Target, an AraC family ligand binding domain-containing protein from Alcaligenaceae (possibly a single domain of it): MNDLTMLPRHLTVVLDEDVLSVPARPEASTGRLETQMFLASGADGENTAMKAHYGAGVWSQWHSHPLGQILYILSGVCRVQREGGGVFYARAGDVVWLAPDETHRHGADEGGPMSYLSIQGVLGGEHALWAGQRCGTSRGAGPS

Starting design, an 83-residue minibinder: GVEELFKLIRDSKDAETLVARFKKIMNEEFEGEDLELLKRQFDIFKKNYKKLKASGSKEVLELTKEMLGQALRKFEAQINNVI

Predicted structure:
Amino acid sequence: MNDLTMLPRHLTVVLDEDVLSVPARPEASTGRLETQMFLASGADGENTAMKAHYGAGVWSQWHSHPLGQILYILSGVCRVQREGGGVFYARAGDVVWLAPDETHRHGADEGGPMSYLSIQGVLGGEHALWAGQRCGTSRGAGPS
Amino acid sequence: GVEELFKLIRDSKDAETLVARFKKIMNEEFEGEDLELLKRQFDIFKKNYKKLKASGSKEVLELTKEMLGQALRKFEAQINNVI
Repeated sequence: MNDLTMLPRHLTVVLDEDVLSVPARPEASTGRLETQMFLASGADGENTAMKAHYGAGVWSQWHSHPLGQILYILSGVCRVQREGGGVFYARAGDVVWLAPDETHRHGADEGGPMSYLSIQGVLGGEHALWAGQRCGTSRGAGPS
Repeated sequence: GVEELFKLIRDSKDAETLVARFKKIMNEEFEGEDLELLKRQFDIFKKNYKKLKASGSKEVLELTKEMLGQALRKFEAQINNVI
């Protein structure tokens, strides 16, 4: 357990300018999506932190987070929808809570791009599970 | 692969050897877009590693493992489209 990659053990400032903005693979969304990974961990119960930047009208694919997810909307208007539910909207300054195991999607409203900060916990070495297929599996991160 | 790099980080007893072997495995076992992304994460790690070495810290090995582990986990999250 102590051999797992963990969050930094001491106070750490992660500067936005030092965090790569990387295009998501095409299957993650309906269009332009870039992510920045600020804090990562493979240790169960630890929080990860990232930003996501969506092009206008772009949706993520359906997915869930084993320990839930908090979104803080940084800019634009976010659309969010749980499986079987309606669409809700959140704008800059608003917070979205997505419960553990709740299949959902989020994205930018049609009117413009959207960015959020997200915080999600690790369970079983994963912090996201994609609907219809097991998501996030590299060879080393496969099902336990 | 990624598992091999995590094992290398876990088992290493020397920071310089760890960094050299990580770079070797990275270049030998990854290619294309994955290699390019991992190289970018590794380059960010190296910038901070140089600062760590210049600081005279007594915890160089431990902190090197921590920073390189972060780089590798960020890479893994990004290739897995975590959002």

In the starting complex, binder helix 3 lay against the target loop carrying L20, V22 and R25. Helix 4 ran from target T5, P8 and R9 across M37 and F38, which belong to a strand, and the adjoining A40 and S41. The binder's C-terminal tail reached target S60, H63 and W130. Every structure and binding effect described here was computed with a model, and none was measured.

## Trial 1

F6->V/R73->Y was predicted to be severely damaging. Binder F6, in helix 1, had rested on target T5, while R73, in helix 4, lay across target T5, A40 and S41. The variant could not be placed reliably on the target. A rigid tyrosine may fit that small, partly polar patch less well than a flexible arginine, but this pair cannot separate the two substitutions. The starting design remained the parent.

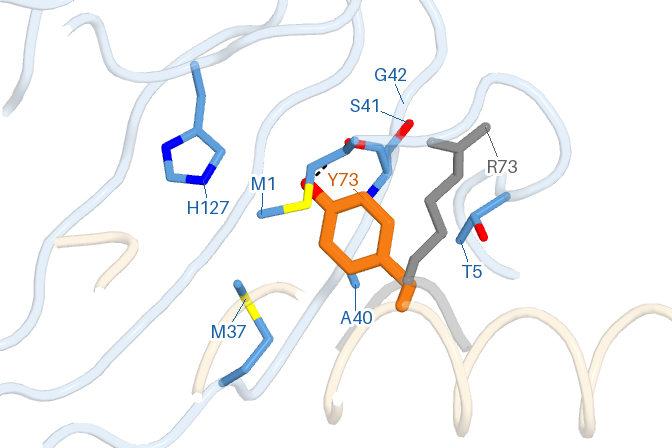
R73->Y near target T5, A40 and S41, with the old side chain gray, the new one orange and target residues blue. The close-ups each come from a single predicted structure, whose polar contacts are dashed; a bond that most other predictions lack is treated as absent in the text.

## Trial 2

I44->V/E76->L was predicted to be tolerated, with no real gain, and was not kept. In binder helix 3, valine touched target L20 just as isoleucine had, so that contact apparently did not need the extra carbon. Position 76, in helix 4, had no lasting contact as either residue. Binder Q70 stopped packing against target A40 at no evident cost.

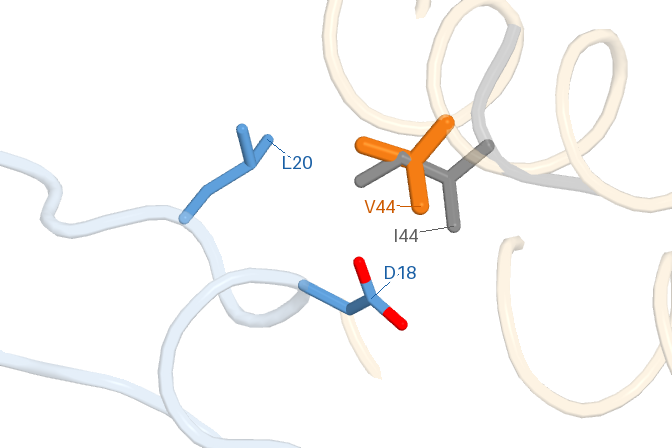
I44->V beside target D18 and L20.

## Trial 3

With Q41->H/D43->E, both in helix 3, the modelled interface improved, and this became the parent. Binder H41 lay against target L20 as the glutamine had, while position 43 stayed out of steady contact. The gains were in the binder's tail, where N80 formed a backbone hydrogen bond to target W130 and N81 packed against it. A flat imidazole may suit the leucine, and glutamate favors helices more than aspartate does, but neither substitution was tested alone.

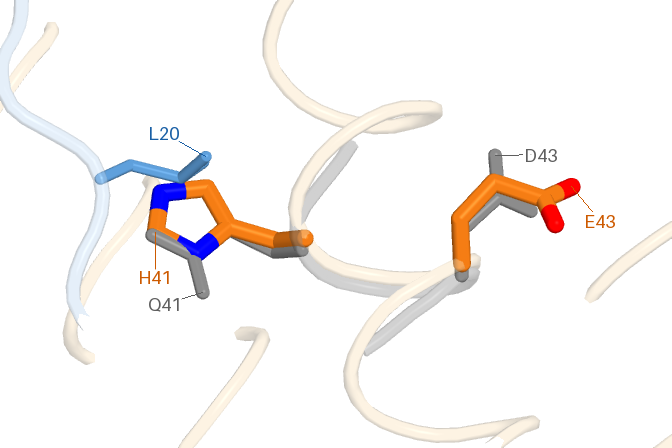
Q41->H/D43->E shown with target L20.

## Trial 4

I83->L left predicted binding essentially unchanged. The binder's last residue still sat against target S60, H63 and W130, kept its backbone hydrogen bond to target Q69, and now also reached target L33. This pocket seemed to accept either branching pattern of an aliphatic side chain. The parent kept I83.

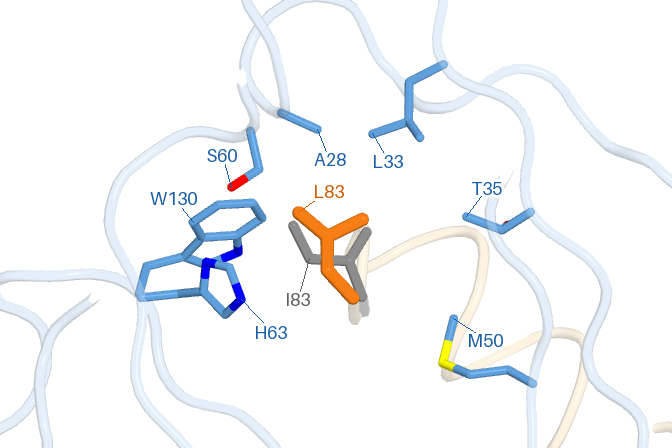
I83->L among target L33, S60, H63 and W130.

## Trial 5

The H41->Y variant was predicted to bind more weakly and was dropped. Tyrosine still met target L20, and binder V82 picked up target M50. In helix 4, however, binder K74 lost its hydrogen bond to the backbone of target F38, and Q70 its packing on target A40. The larger ring may have nudged the binder out of its seat.

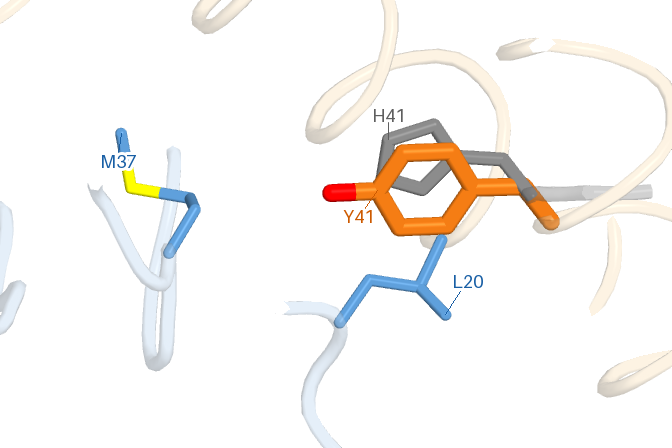
H41->Y near target L20 and M37.

## Trial 6

I79->Q, at the end of helix 4, made the modelled interface deteriorate, so the parent stood. Both side chains only grazed target R25. Elsewhere, binder V82 gained target M50 and binder Q70 lost its packing on target A40. These small shifts do not explain the result; the isoleucine may help hold the binder's own structure together where the tail begins.

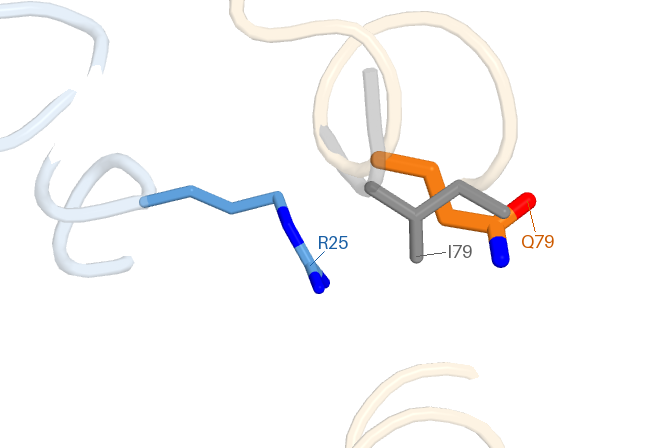
I79->Q next to target R25.

## Trial 7

R10->D/L37->Q was predicted to be highly damaging and was discarded. Binder R10, in helix 1, had made no stable contact, whereas L37, in helix 3, had packed against target V22. The variant had no dependable bound arrangement. Putting a polar amide at a hydrophobic contact is a plausible cause, although the charge reversal at position 10 could also have contributed.

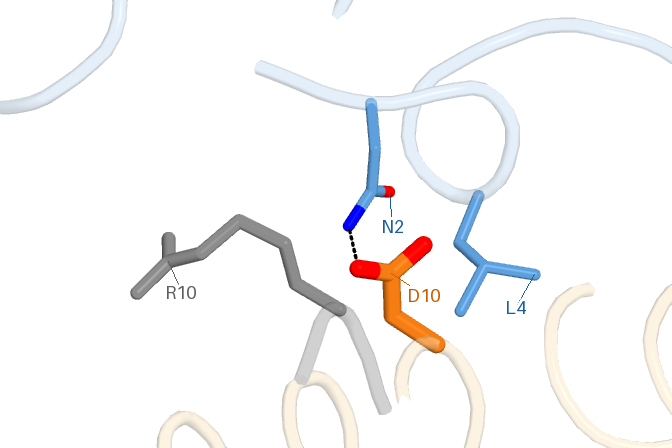
R10->D with target N2 and L4.

## Trial 8

For I79->D, the prediction was weaker binding, and I79 stayed. Although aspartate could in principle pair with target R25, it merely brushed that residue and formed no salt bridge. Binder N80 and N81 let go of target W130, and binder Q70 lost its hydrogen bond to the backbone of target M6. Together with trial 6, this suggests that a polar residue here supports the tail less well.

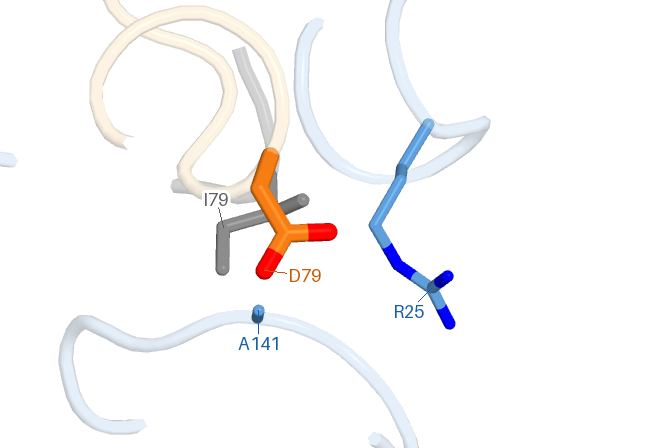
I79->D near target R25 and A141.

## Trial 9

The modelled interface deteriorated with Q78->Y/I79->T, both in helix 4, and neither was kept. Binder Q78 had packed on target V22 and M37 and hydrogen-bonded to the backbone of target T35; tyrosine retained only V22. Binder T79 made a backbone hydrogen bond to target R25, but the salt bridge from binder D34 to R25 broke, and Q70 loosened its hold. New contacts, including a salt bridge from binder K47 to target D18, did not compensate. Either substitution could be responsible.

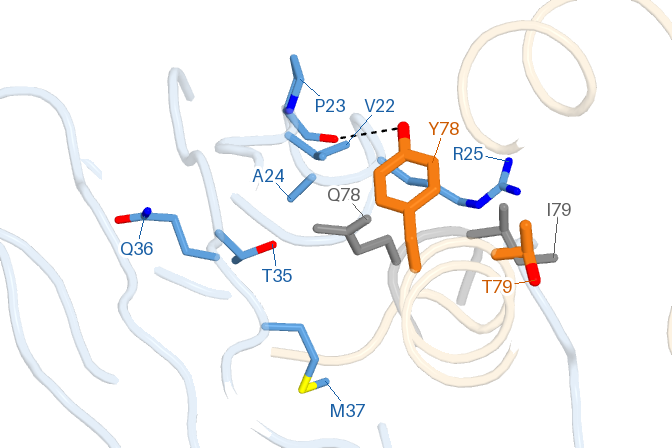
Q78->Y/I79->T with target V22, R25, T35 and M37.

## Trial 10

L37->N was predicted to bind far more weakly and was rejected. With the leucine that had covered target V22 replaced by a short polar side chain, the model found no trustworthy placement for the binder. This single substitution shows that binder position 37 mattered by itself, and it makes L37->Q the likelier culprit in trial 7. Hydrophobic packing here probably anchors helix 3.

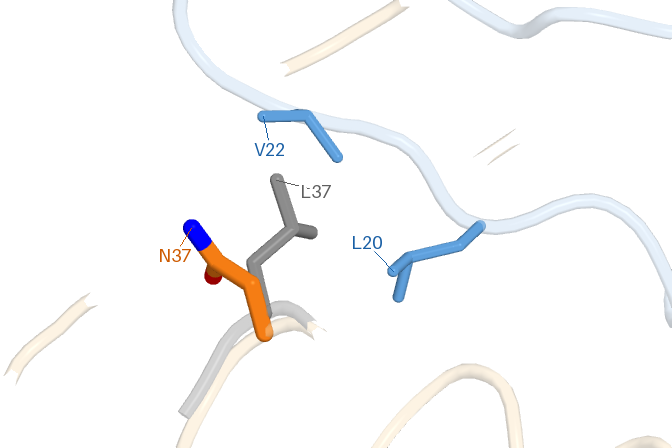
L37->N facing target L20 and V22.

## Trial 11

Q78->N was predicted to be tolerated, though without an advantage, so Q78 stayed. The shorter amide still touched target V22 but gave up target M37 and the hydrogen bond to the T35 backbone, while binder K47 gained a salt bridge to target D18. Trial 9 had lost the same contacts at position 78, so their loss alone probably did not cause that decline.

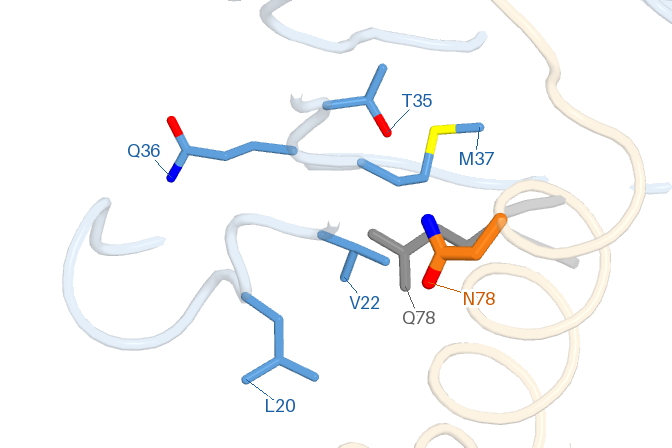
Q78->N near target V22, T35 and M37.

## Trial 12

I9->D, in helix 1, was predicted to be advantageous and became the parent. Binder I9 had made no consistent contact. Aspartate packed against target N2, D3 and L4 and hydrogen-bonded to the backbone of D3, despite the like charge on that residue. Binder F6 gained a backbone hydrogen bond to target N2, and binder K65 met target D3. Binder Q70 picked up target P8 while losing its bond to M6 and its packing on A40. A carboxylate is a good acceptor for exposed backbone amides, and this one seems to have pinned down the target's N-terminal segment.

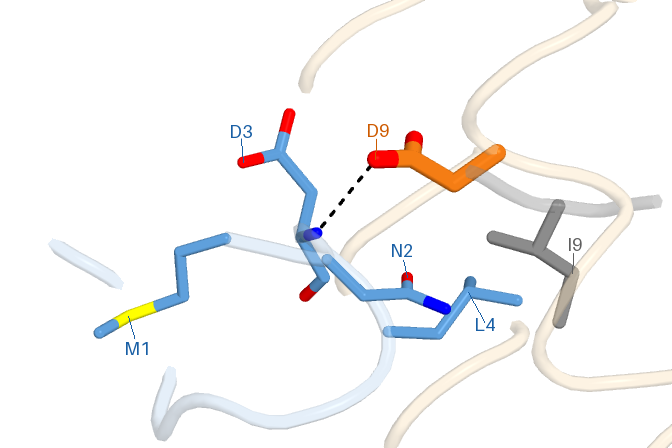
I9->D alongside target N2, D3 and L4.

## Trial 13

E66->Y/Q70->V, in helix 4, was predicted to weaken binding drastically and went no further. Binder E66 had packed on target P8 and R9 and hydrogen-bonded to the R9 backbone. Binder Q70 had packed on target P8 and bonded to the backbone of target A40. No convincing complex was modelled for the variant. Valine has no polar side-chain group and tyrosine has a very different shape from glutamate, so either could have spoiled these backbone contacts.

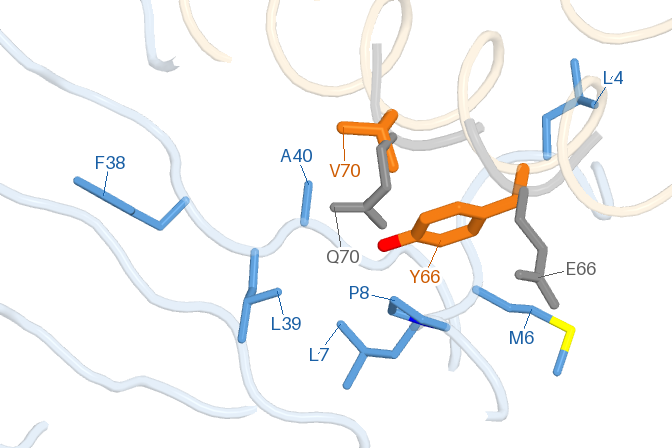
E66->Y/Q70->V near target P8, F38 and A40.

## Trial 14

D9->I/V82->L gave a design predicted to bind more weakly, leaving the parent in place. Back at isoleucine, binder position 9 lost its hold on target N2, D3 and L4, and the nearby contacts of binder F6 and K65 went too. So did a salt bridge from binder E62 to target R9. In the tail, leucine touched target H127 just as valine had. Undoing trial 12 could account for the decline, leaving the effect of L82 uncertain.

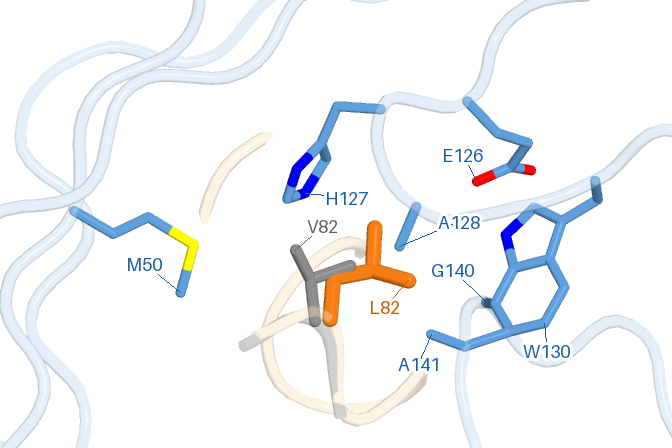
V82->L near target M50, H127 and W130.

## Trial 15

With I44->L/I83->K, the modelled interface deteriorated sharply, and the pair was set aside. Binder I44 had packed on target L20, and I83 had nestled against target S60, H63 and W130. The variant's position on the target was unresolved. Burying a charged lysine in that pocket looks more costly than exchanging isoleucine for leucine, but the two were not separated.

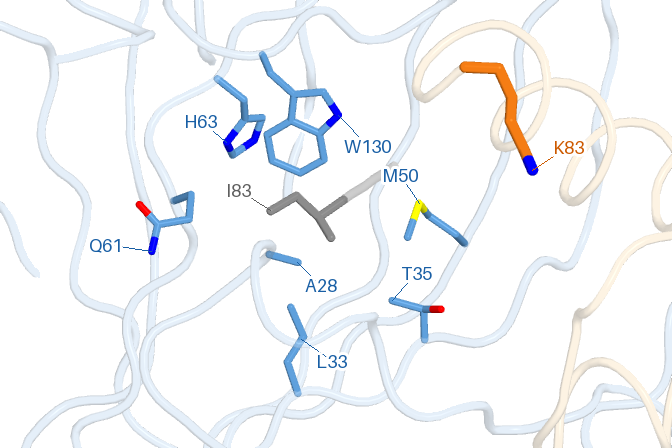
I83->K, laid onto the earlier design's pose, among target L33, M50, H63 and W130.

## Trial 16

K65->Q/V82->M was predicted to do heavy damage and was not adopted. Binder K65, in helix 4, had lain against target D3, and V82 against target H127. No reliable docking remained to inspect. Glutamine removed a positive charge near the acidic target D3, while the longer methionine may have crowded the tail, and either explanation is possible.

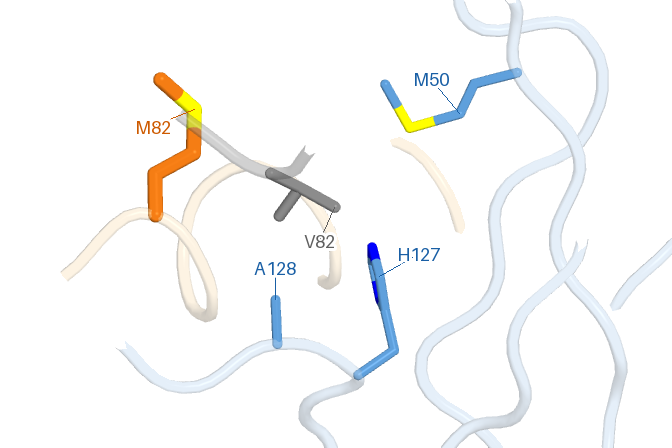
V82->M, laid onto the earlier design's pose, near target M50, H127 and A128.

## Trial 17

Weaker binding was predicted for D9->I/V19->I, so the parent was retained. Binder position 19, in helix 2, had no persistent contact before or after. Binder position 9 again released the target's N-terminus, as did F6 and K65, and binder Q70 shifted from target P8 back to M6. The resemblance to trial 14 points to the loss of D9 as the shared cause.

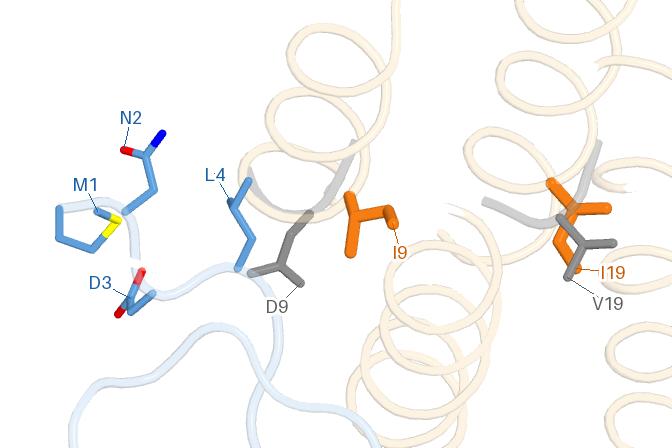
D9->I/V19->I shown with target N2, D3 and L4.

## Trial 18

The F6->V/I44->V variant was predicted to bind more tightly and became the parent. Binder F6 had packed on target L4 and made a backbone hydrogen bond to target N2, whereas V6 only skimmed target L4 and T5. Binder V44 kept target L20, and the salt bridge from binder E62 to target R9 disappeared. The contacts do not explain the gain. I44->V had appeared in a neutral pair in trial 2, so a smaller residue 6 may have given the target's N-terminus more room, but the background differed. The result also casts suspicion on R73->Y in trial 1.

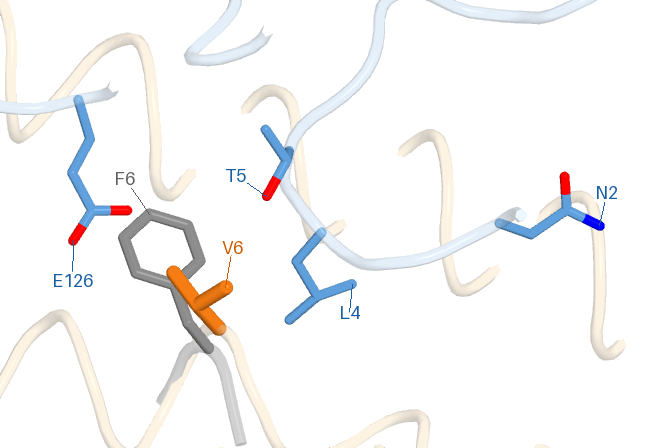
F6->V near target N2, L4 and T5.

## Trial 19

G69->W/E76->D, both in helix 4, was predicted to be very damaging and was not kept. Binder G69 had hardly reached target L4; tryptophan packed on target L4 and T5 and hydrogen-bonded to the L4 backbone. Binder R73, however, lost its hydrogen bonds to target L4 and T5 and its packing on S41. Position 76 remained out of steady contact. The indole probably disrupted the more valuable arginine contacts, though aspartate may also have destabilized the helix.

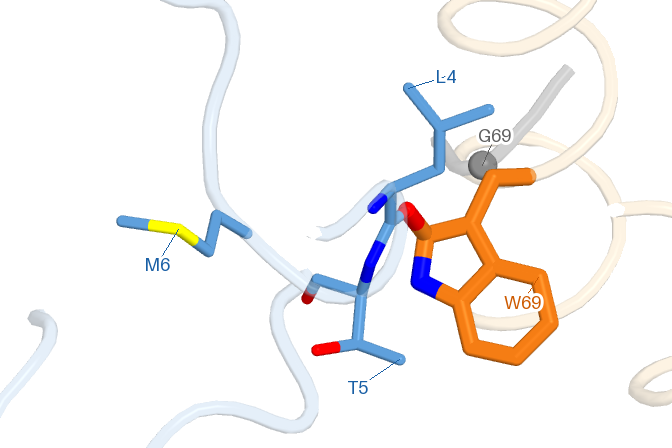
G69->W beside target L4, T5 and M6.

## The final design

The best design came from trial 18 and carried F6->V/I9->D/Q41->H/D43->E/I44->V. It was predicted to bind far more tightly than the start, with a confidently modelled interface.

Final sequence: GVEELVKLDRDSKDAETLVARFKKIMNEEFEGEDLELLKRHFEVFKKNYKKLKASGSKEVLELTKEMLGQALRKFEAQINNVI

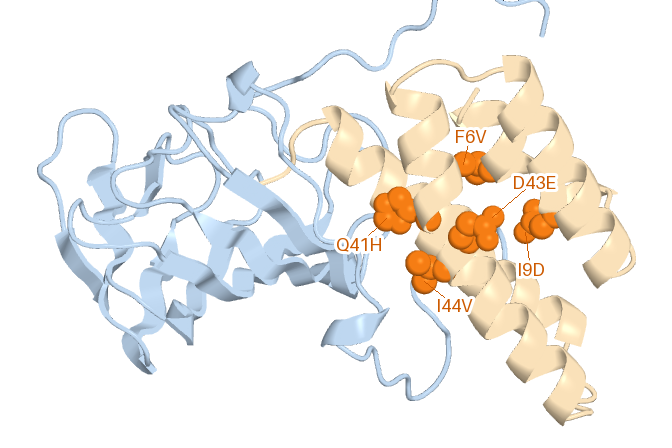
The whole final complex, with the target pale blue, the binder pale orange and side chains that differ from the start as orange spheres.

## What the predictions favor

On binder helix 3, the predictions favor hydrophobic L37 against target V22 and moderately sized H41 and V44 against target L20. Salt bridges flank this patch, from binder D34 to target R25 and from binder K47 to target D18. In helix 1, they favor aspartate at position 9 to engage the backbone of the target's N-terminus, with valine at position 6 doing well in that setting.

Helix 4 carries much of the interface through long polar side chains that both pack and hydrogen-bond. Binder E66 meets target P8 and R9, Q70 meets P8 and A40, R73 meets L4 and T5, and K74 meets M37 and F38. Binder position 78 accepts glutamine or asparagine, position 79 is best left as isoleucine, and position 83 suits isoleucine or leucine beside target S60 and H63.

The predictions argue most directly against polar replacements at binder positions 37 and 79, tyrosine at 41 and a return to isoleucine at 9. On evidence from paired substitutions only, they also discourage large aromatics at 66, 69 and 73, valine at 70, lysine at 83, and the combination of glutamine at 65 with methionine at 82.